The site on this type II toxin-antitoxin system HicA family toxin poses a mixed chemical problem: a small hydrophobic patch lies among acidic and amide side chains, so a binder has to cover nonpolar surface while accommodating the polar groups around it. The binder here is a nanobody (VHH) of 124 residues.

Target sequence: MKMPRNLNGSELVKLLEKVGYQVHHQTGSHVIIKTTQNGENTQSVPNHKPLKIGTLTSILGEVADHLAMDKKALAEQLFRKK

Starting nanobody sequence: QVQLQESGGGLVQAGGSLRLSCAASGRTFSSYAMGWFRQAPGKEREFVATVSQSGSRVVYADFVKGRFTLSRDNAKNMVYLQMNSLKPEDTAVYYCGAWGLAINFRDESQYDYWGQGTQVTVSS

All structures and effects on binding described here are computed predictions, not measurements.

In the starting complex, the nanobody's CDR2 loop faces the acidic residues. Its S52, Q53, S54 and S56 hydrogen bond to target D70, and its R57 forms a salt bridge with target D65. CDR3 covers target V19, L67, A68 and M69 and reaches the target loop bearing Q37 and N38. Each variant is compared with the parent sequence, the best design up to that point, and substitutions always refer to the nanobody.

## Variant 1: positions 52, 53, 57 and 104

S52->T, Q53->K and R57->G in CDR2, with N104->Q in CDR3, score far below the parent sequence. The original CDR2 residues engage target D70 and D65, and N104 rests against target Q37 and N38. Glycine cannot keep the salt bridge, but the variant has no reliable modelled pose and the loss cannot be assigned to one substitution.

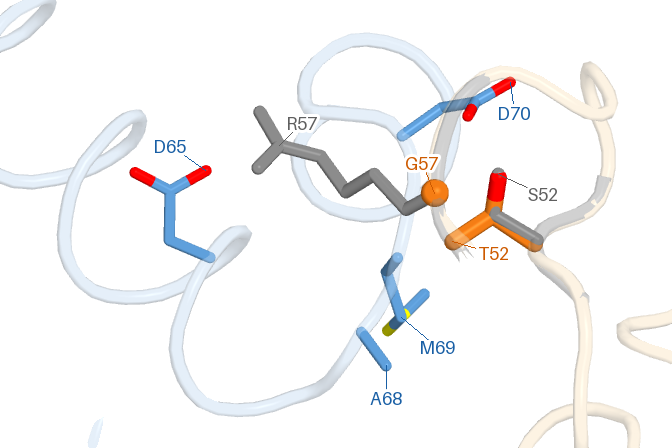
S52->T and R57->G are overlaid on the parent pose near target D65, A68, M69 and D70, with old side chains gray, new ones orange and target residues blue. Dashes in these pictures mark polar contacts in a single prediction; the discussion ignores those that don't recur across predictions.

## Variant 2: position 59

V59->P in CDR2 has a negative predicted effect. Valine only grazes target A68, and the proline variant cannot be placed with confidence. Proline removes a backbone NH and restricts the chain, so it may disturb the shape of CDR2.

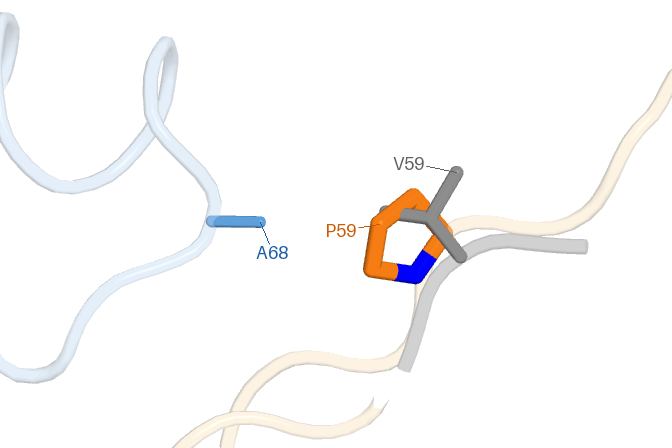
V59->P is shown beside target A68.

## Variant 3: position 52

With S52->G, computed binding goes down sharply. Serine lies against target M69 and hydrogen bonds to target D70, whereas the glycine variant yields no dependable pose. Lost side-chain contact and a more flexible CDR2 are both plausible causes.

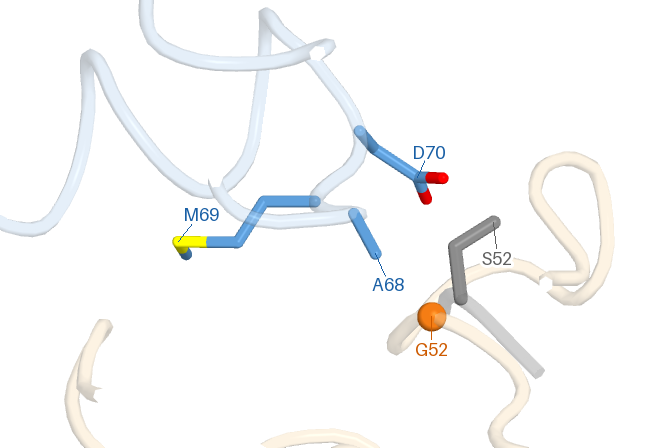
S52->G is shown with target A68, M69 and D70.

## Variant 4: positions 54, 101, 103 and 104

The combination of S54->T, L101->Y, I103->F and N104->R scores below the parent sequence. It alters a CDR2 partner of target D70, both aliphatic CDR3 residues on target V19, and a neighbor of target Q37. The larger side chains may crowd the interface, although their placement is uncertain and their effects cannot be separated.

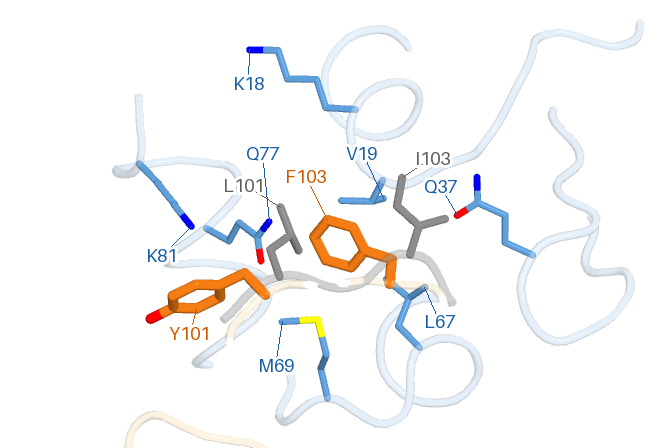
I103->F and L101->Y appear among target V19, Q37, M69 and Q77.

## Variant 5: position 99

W99->F in CDR3 leaves computed binding essentially unchanged, and tryptophan is retained. Its large ring reaches target M69, while phenylalanine makes no consistent contact with the target. This particular contact therefore seems to contribute little.

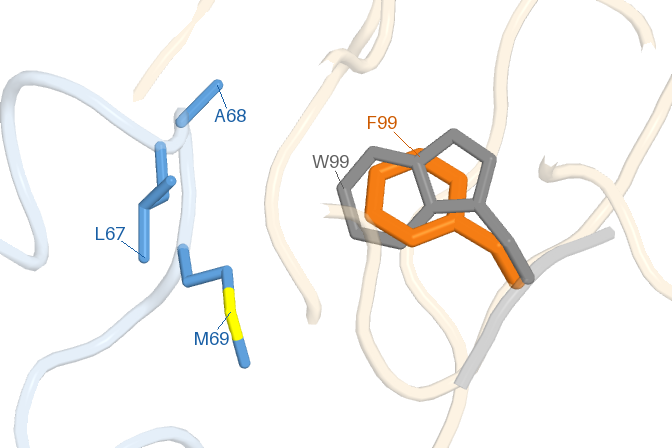
W99->F is drawn with target L67, A68 and M69.

## Variant 6: positions 100, 103, 105 and 108

The predicted effect of G100->K, I103->Y, F105->M and E108->D, all in CDR3, is negative. In the parent, I103 and F105 cover nonpolar target surface and bond through their backbones to target N38, while G100 is peripheral and E108 has no stable contact. Without a trustworthy pose, the cause remains unresolved.

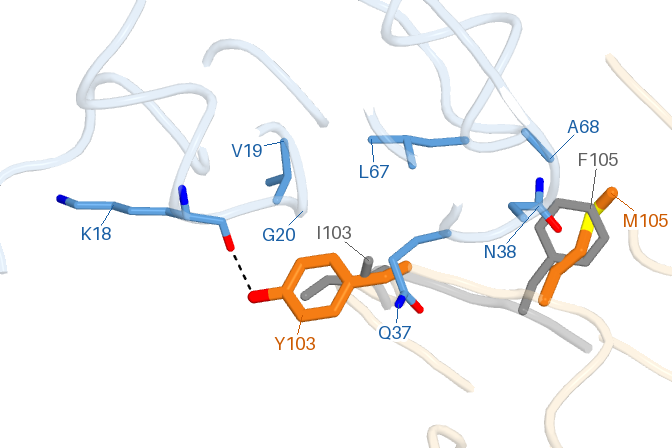
I103->Y and F105->M are shown near target V19, Q37, N38 and L67.

## Variant 7: position 52

S52->A scores far above the parent sequence and is carried forward. Alanine keeps the contact with target M69 but gives up the hydrogen bond to target D70, and the backbone bond from nanobody F105 to target N38 also disappears. These losses do not explain the gain. One reading, consistent with the glycine result, is that a methyl group suits the neighboring methionine and steadies the loop without the cost of burying a hydroxyl.

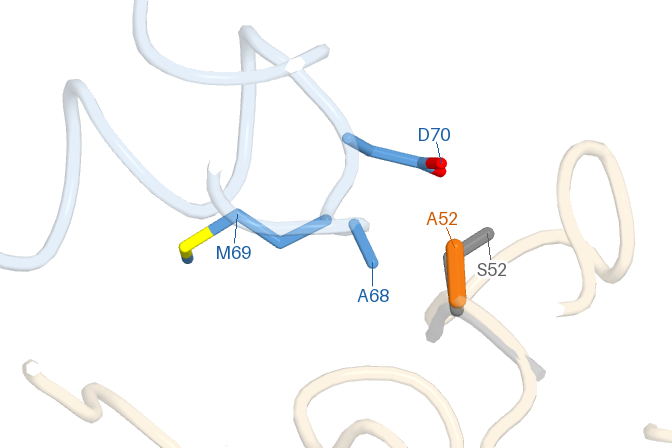
S52->A is shown with target A68, M69 and D70.

## Variant 8: position 57

Computed binding goes up with R57->K, which joins A52 in the parent sequence. Lysine preserves the salt bridge to target D65 and the packing against target D65 and A68, but lacks arginine's hydrogen bond to the D65 backbone. That bond appears dispensable here, though the contacts do not show why lysine is preferred.

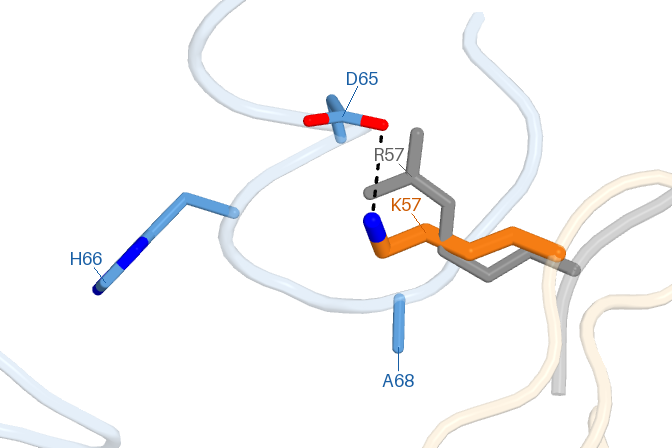
R57->K appears beside target D65, H66 and A68.

## Variant 9: position 105

F105->Y in CDR3 has a large negative predicted effect. Both rings lie against target N38, L67 and A68, and the variant even adds backbone hydrogen bonds from Y105 to target N38 and from G100 to target Q77. The contacts offer no explanation for the drop in this background.

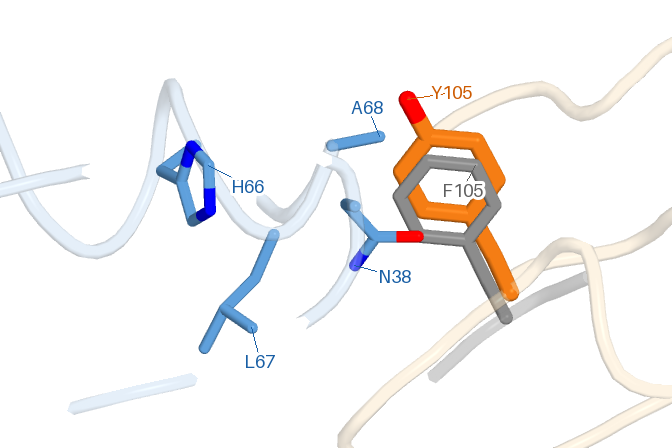
F105->Y is drawn with target N38, H66, L67 and A68.

## Variant 10: position 50

T50->G scores far below the parent sequence. Threonine, at the start of CDR2, has only marginal contact with target A68, yet the variant has no well-defined pose. The side chain may serve mainly to support the nanobody's own binding loops.

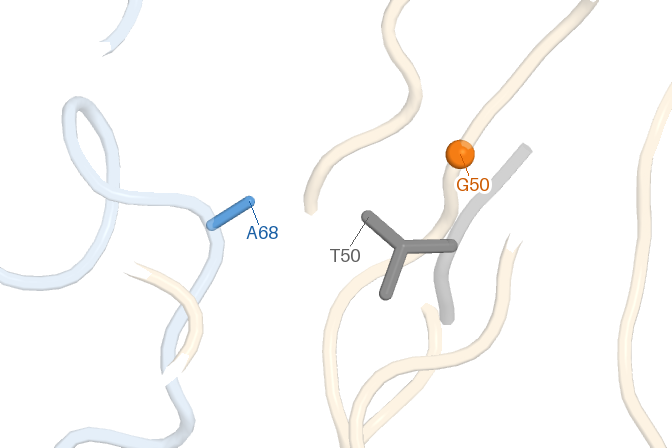
T50->G is shown near target A68.

## Variant 11: position 105

With F105->L, computed binding goes down steeply. Phenylalanine spans target N38, L67 and A68, and no reliable placement emerges with leucine. Hydrophobicity alone seems insufficient, perhaps because a branched side chain cannot reproduce the broad, flat face of a ring.

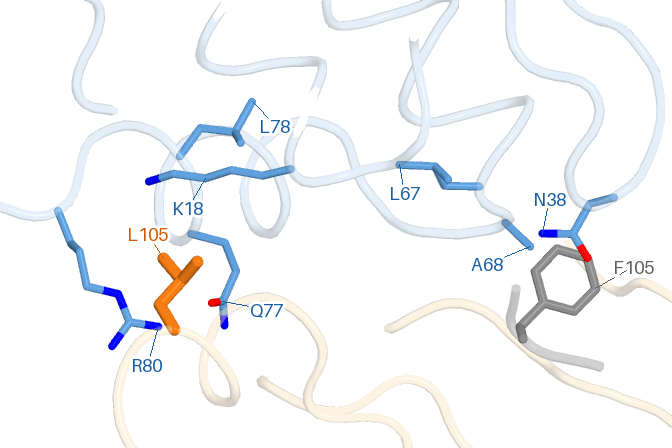
F105->L is overlaid on the parent pose near target N38, L67 and A68.

## Variant 12: position 101

The predicted effect of L101->K in CDR3 is negative. Leucine touches target V19, M69 and Q77, while lysine keeps only Q77 and brings its positive charge close to target R80. Nanobody I103 also loses contact with target G20 and Q37. Repulsion and reduced packing probably outweigh the restored backbone bond from F105 to target N38.

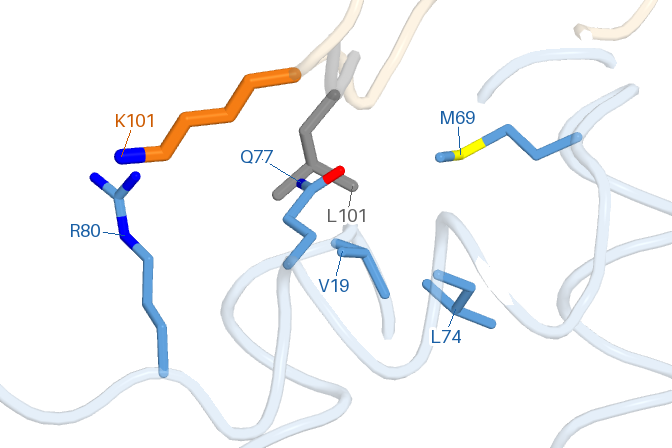
L101->K appears among target V19, M69, Q77 and R80.

## Variant 13: position 103

I103->F in CDR3 scores far below the parent sequence. Like isoleucine, phenylalanine meets target V19, G20 and Q37 and bonds through its backbone to target N38, and nanobody F105 regains its own bond to N38. The contacts do not account for the result, although the ring's bulk could carry a cost.

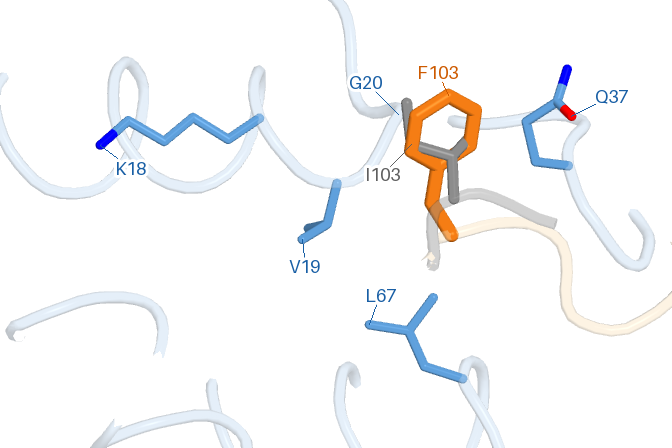
I103->F is shown with target K18, V19, G20 and Q37.

## Variant 14: position 103

Computed binding goes down with I103->H. Histidine retains the isoleucine contacts and adds packing against target K18 and a hydrogen bond to its backbone, while nanobody N104 gains contact with target N38. Added contacts again bring no predicted benefit, which suggests that rings fit this position poorly.

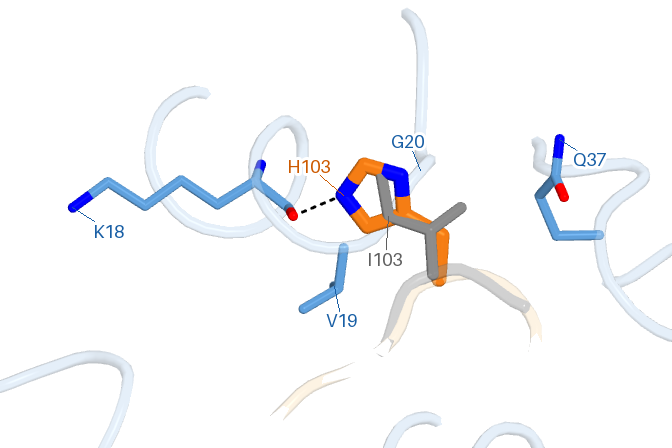
I103->H is drawn beside target K18, V19, G20 and Q37.

## Variant 15: positions 50, 100, 101 and 102

Together, T50->S, G100->R, L101->Y and A102->L have a strongly negative predicted effect. Tyrosine lies against target E76, Q77 and R80, away from leucine's partners V19 and M69, and the other new side chains make little or no contact. The nanobody shifts: A52 leaves target M69 and Q53 leaves target D70 and A73, while K57 picks up target M69 and I103 target Q77. Added CDR3 bulk may displace CDR2, but no single substitution is isolated.

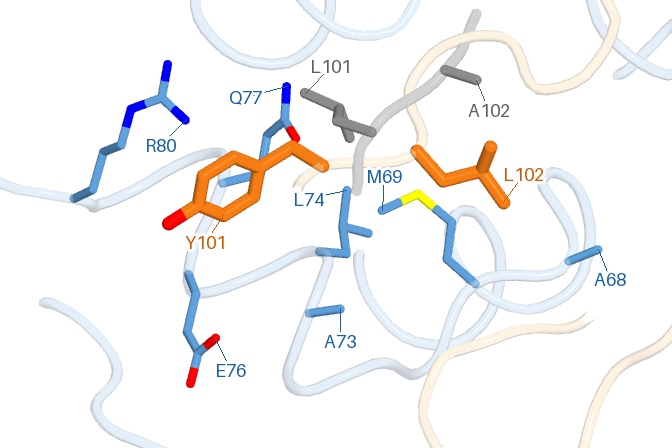
L101->Y and A102->L appear with target M69, E76, Q77 and R80.

## Variant 16: positions 59, 103, 104 and 105

The variant carrying V59->S, I103->V, N104->H and F105->W scores far below the parent sequence. Besides a peripheral CDR2 position, it changes the CDR3 stretch that runs along target Q37 and N38, including N104, which hydrogen bonds to Q37. The new pose is too uncertain to show which change matters.

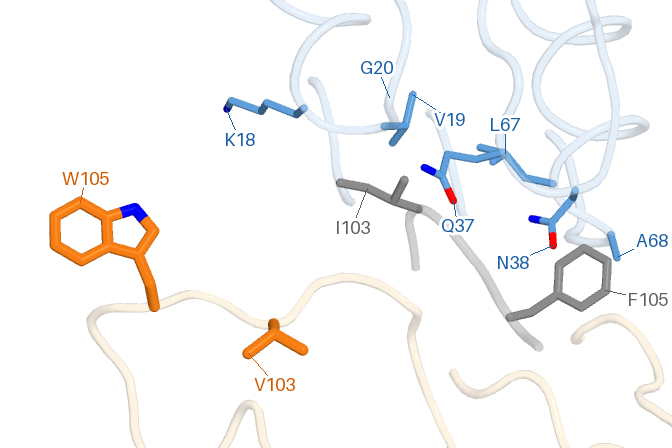
I103->V and F105->W are overlaid on the parent pose near target V19, Q37, N38 and L67.

## Variant 17: position 101

With L101->V, computed binding goes down by a large margin. Valine touches target Q77 but no longer reaches target V19 or M69, although the backbone bond from F105 to target N38 returns. Taken with the lysine result, this suggests that the parent relies on leucine to cover the hydrophobic patch.

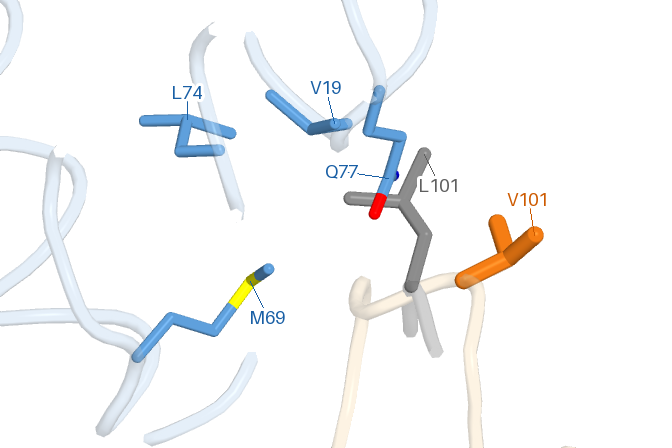
L101->V is shown with target V19, M69, L74 and Q77.

## Variant 18: positions 57, 100, 103 and 105

K57->R, G100->K, I103->G and F105->Y together score above the parent sequence, and all are kept. Arginine maintains the salt bridge with target D65 and restores the bond to its backbone, while K100, like glycine before it, only brushes target M69 and Q77. G103 gives up the isoleucine packing but keeps its backbone bond to target N38. Y105 also bonds to N38 and preserves the ring contacts.

Neighboring contacts rearrange. Nanobody A102 takes over target V19 and M69 from L101, W99 gains target A68, and Q53 loses target A73. Since F105->Y alone is strongly unfavorable and lysine earlier scores above arginine at position 57, the effects appear to depend on context. Glycine may let CDR3 settle differently, but the gain can be credited only to the set.

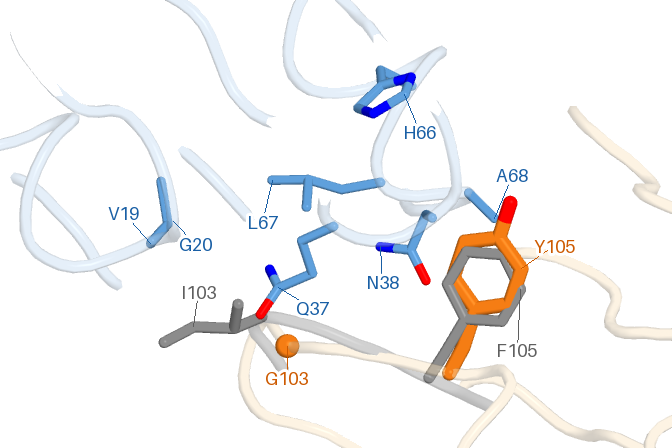
F105->Y and I103->G appear among target V19, Q37, N38, L67 and A68.

## The resulting design and the target's preferences

The best design overall is variant 18, which differs from the start by S52->A, G100->K, I103->G and F105->Y. It scores far above the starting nanobody, and its interface is predicted with confidence.

Final sequence: QVQLQESGGGLVQAGGSLRLSCAASGRTFSSYAMGWFRQAPGKEREFVATVAQSGSRVVYADFVKGRFTLSRDNAKNMVYLQMNSLKPEDTAVYYCGAWKLAGNYRDESQYDYWGQGTQVTVSS

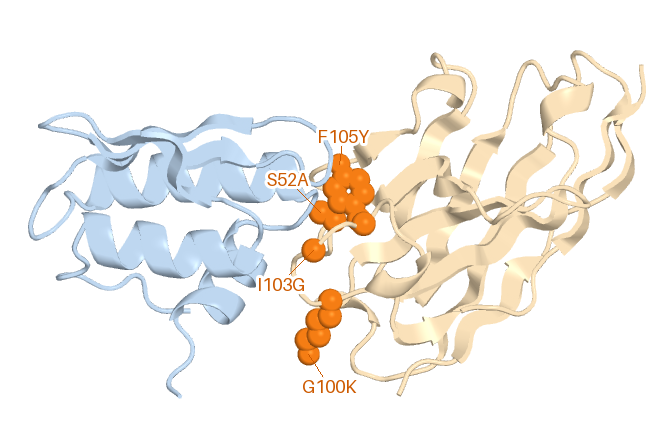
The whole final complex is shown with the target pale blue, the nanobody pale orange and the side chains that differ from the start as orange spheres.

In CDR2, the predictions favor alanine at position 52 against target M69, the clearest single improvement, and a positive side chain at 57 opposite target D65. The best design also keeps Q53, S54 and S56 as hydrogen-bond partners of target D70, though none is tested alone. Glycine at 50 or 52 and proline at 59 are disfavored.

In CDR3, the predictions favor nonpolar cover for target V19 and M69, supplied by L101 or, in the rearranged loop, A102. They also favor a six-membered aromatic ring at 105 against target N38, L67 and A68, with tyrosine at 105 and glycine at 103 supported only as part of the final combination. The changes to avoid are lysine or valine at 101, rings at 103 and leucine at 105. Extra hydrogen bonds alone do not reliably raise computed binding, and the predictions lean toward compact side chains at 52, 102 and 103, held between the polar contacts at either edge of the patch.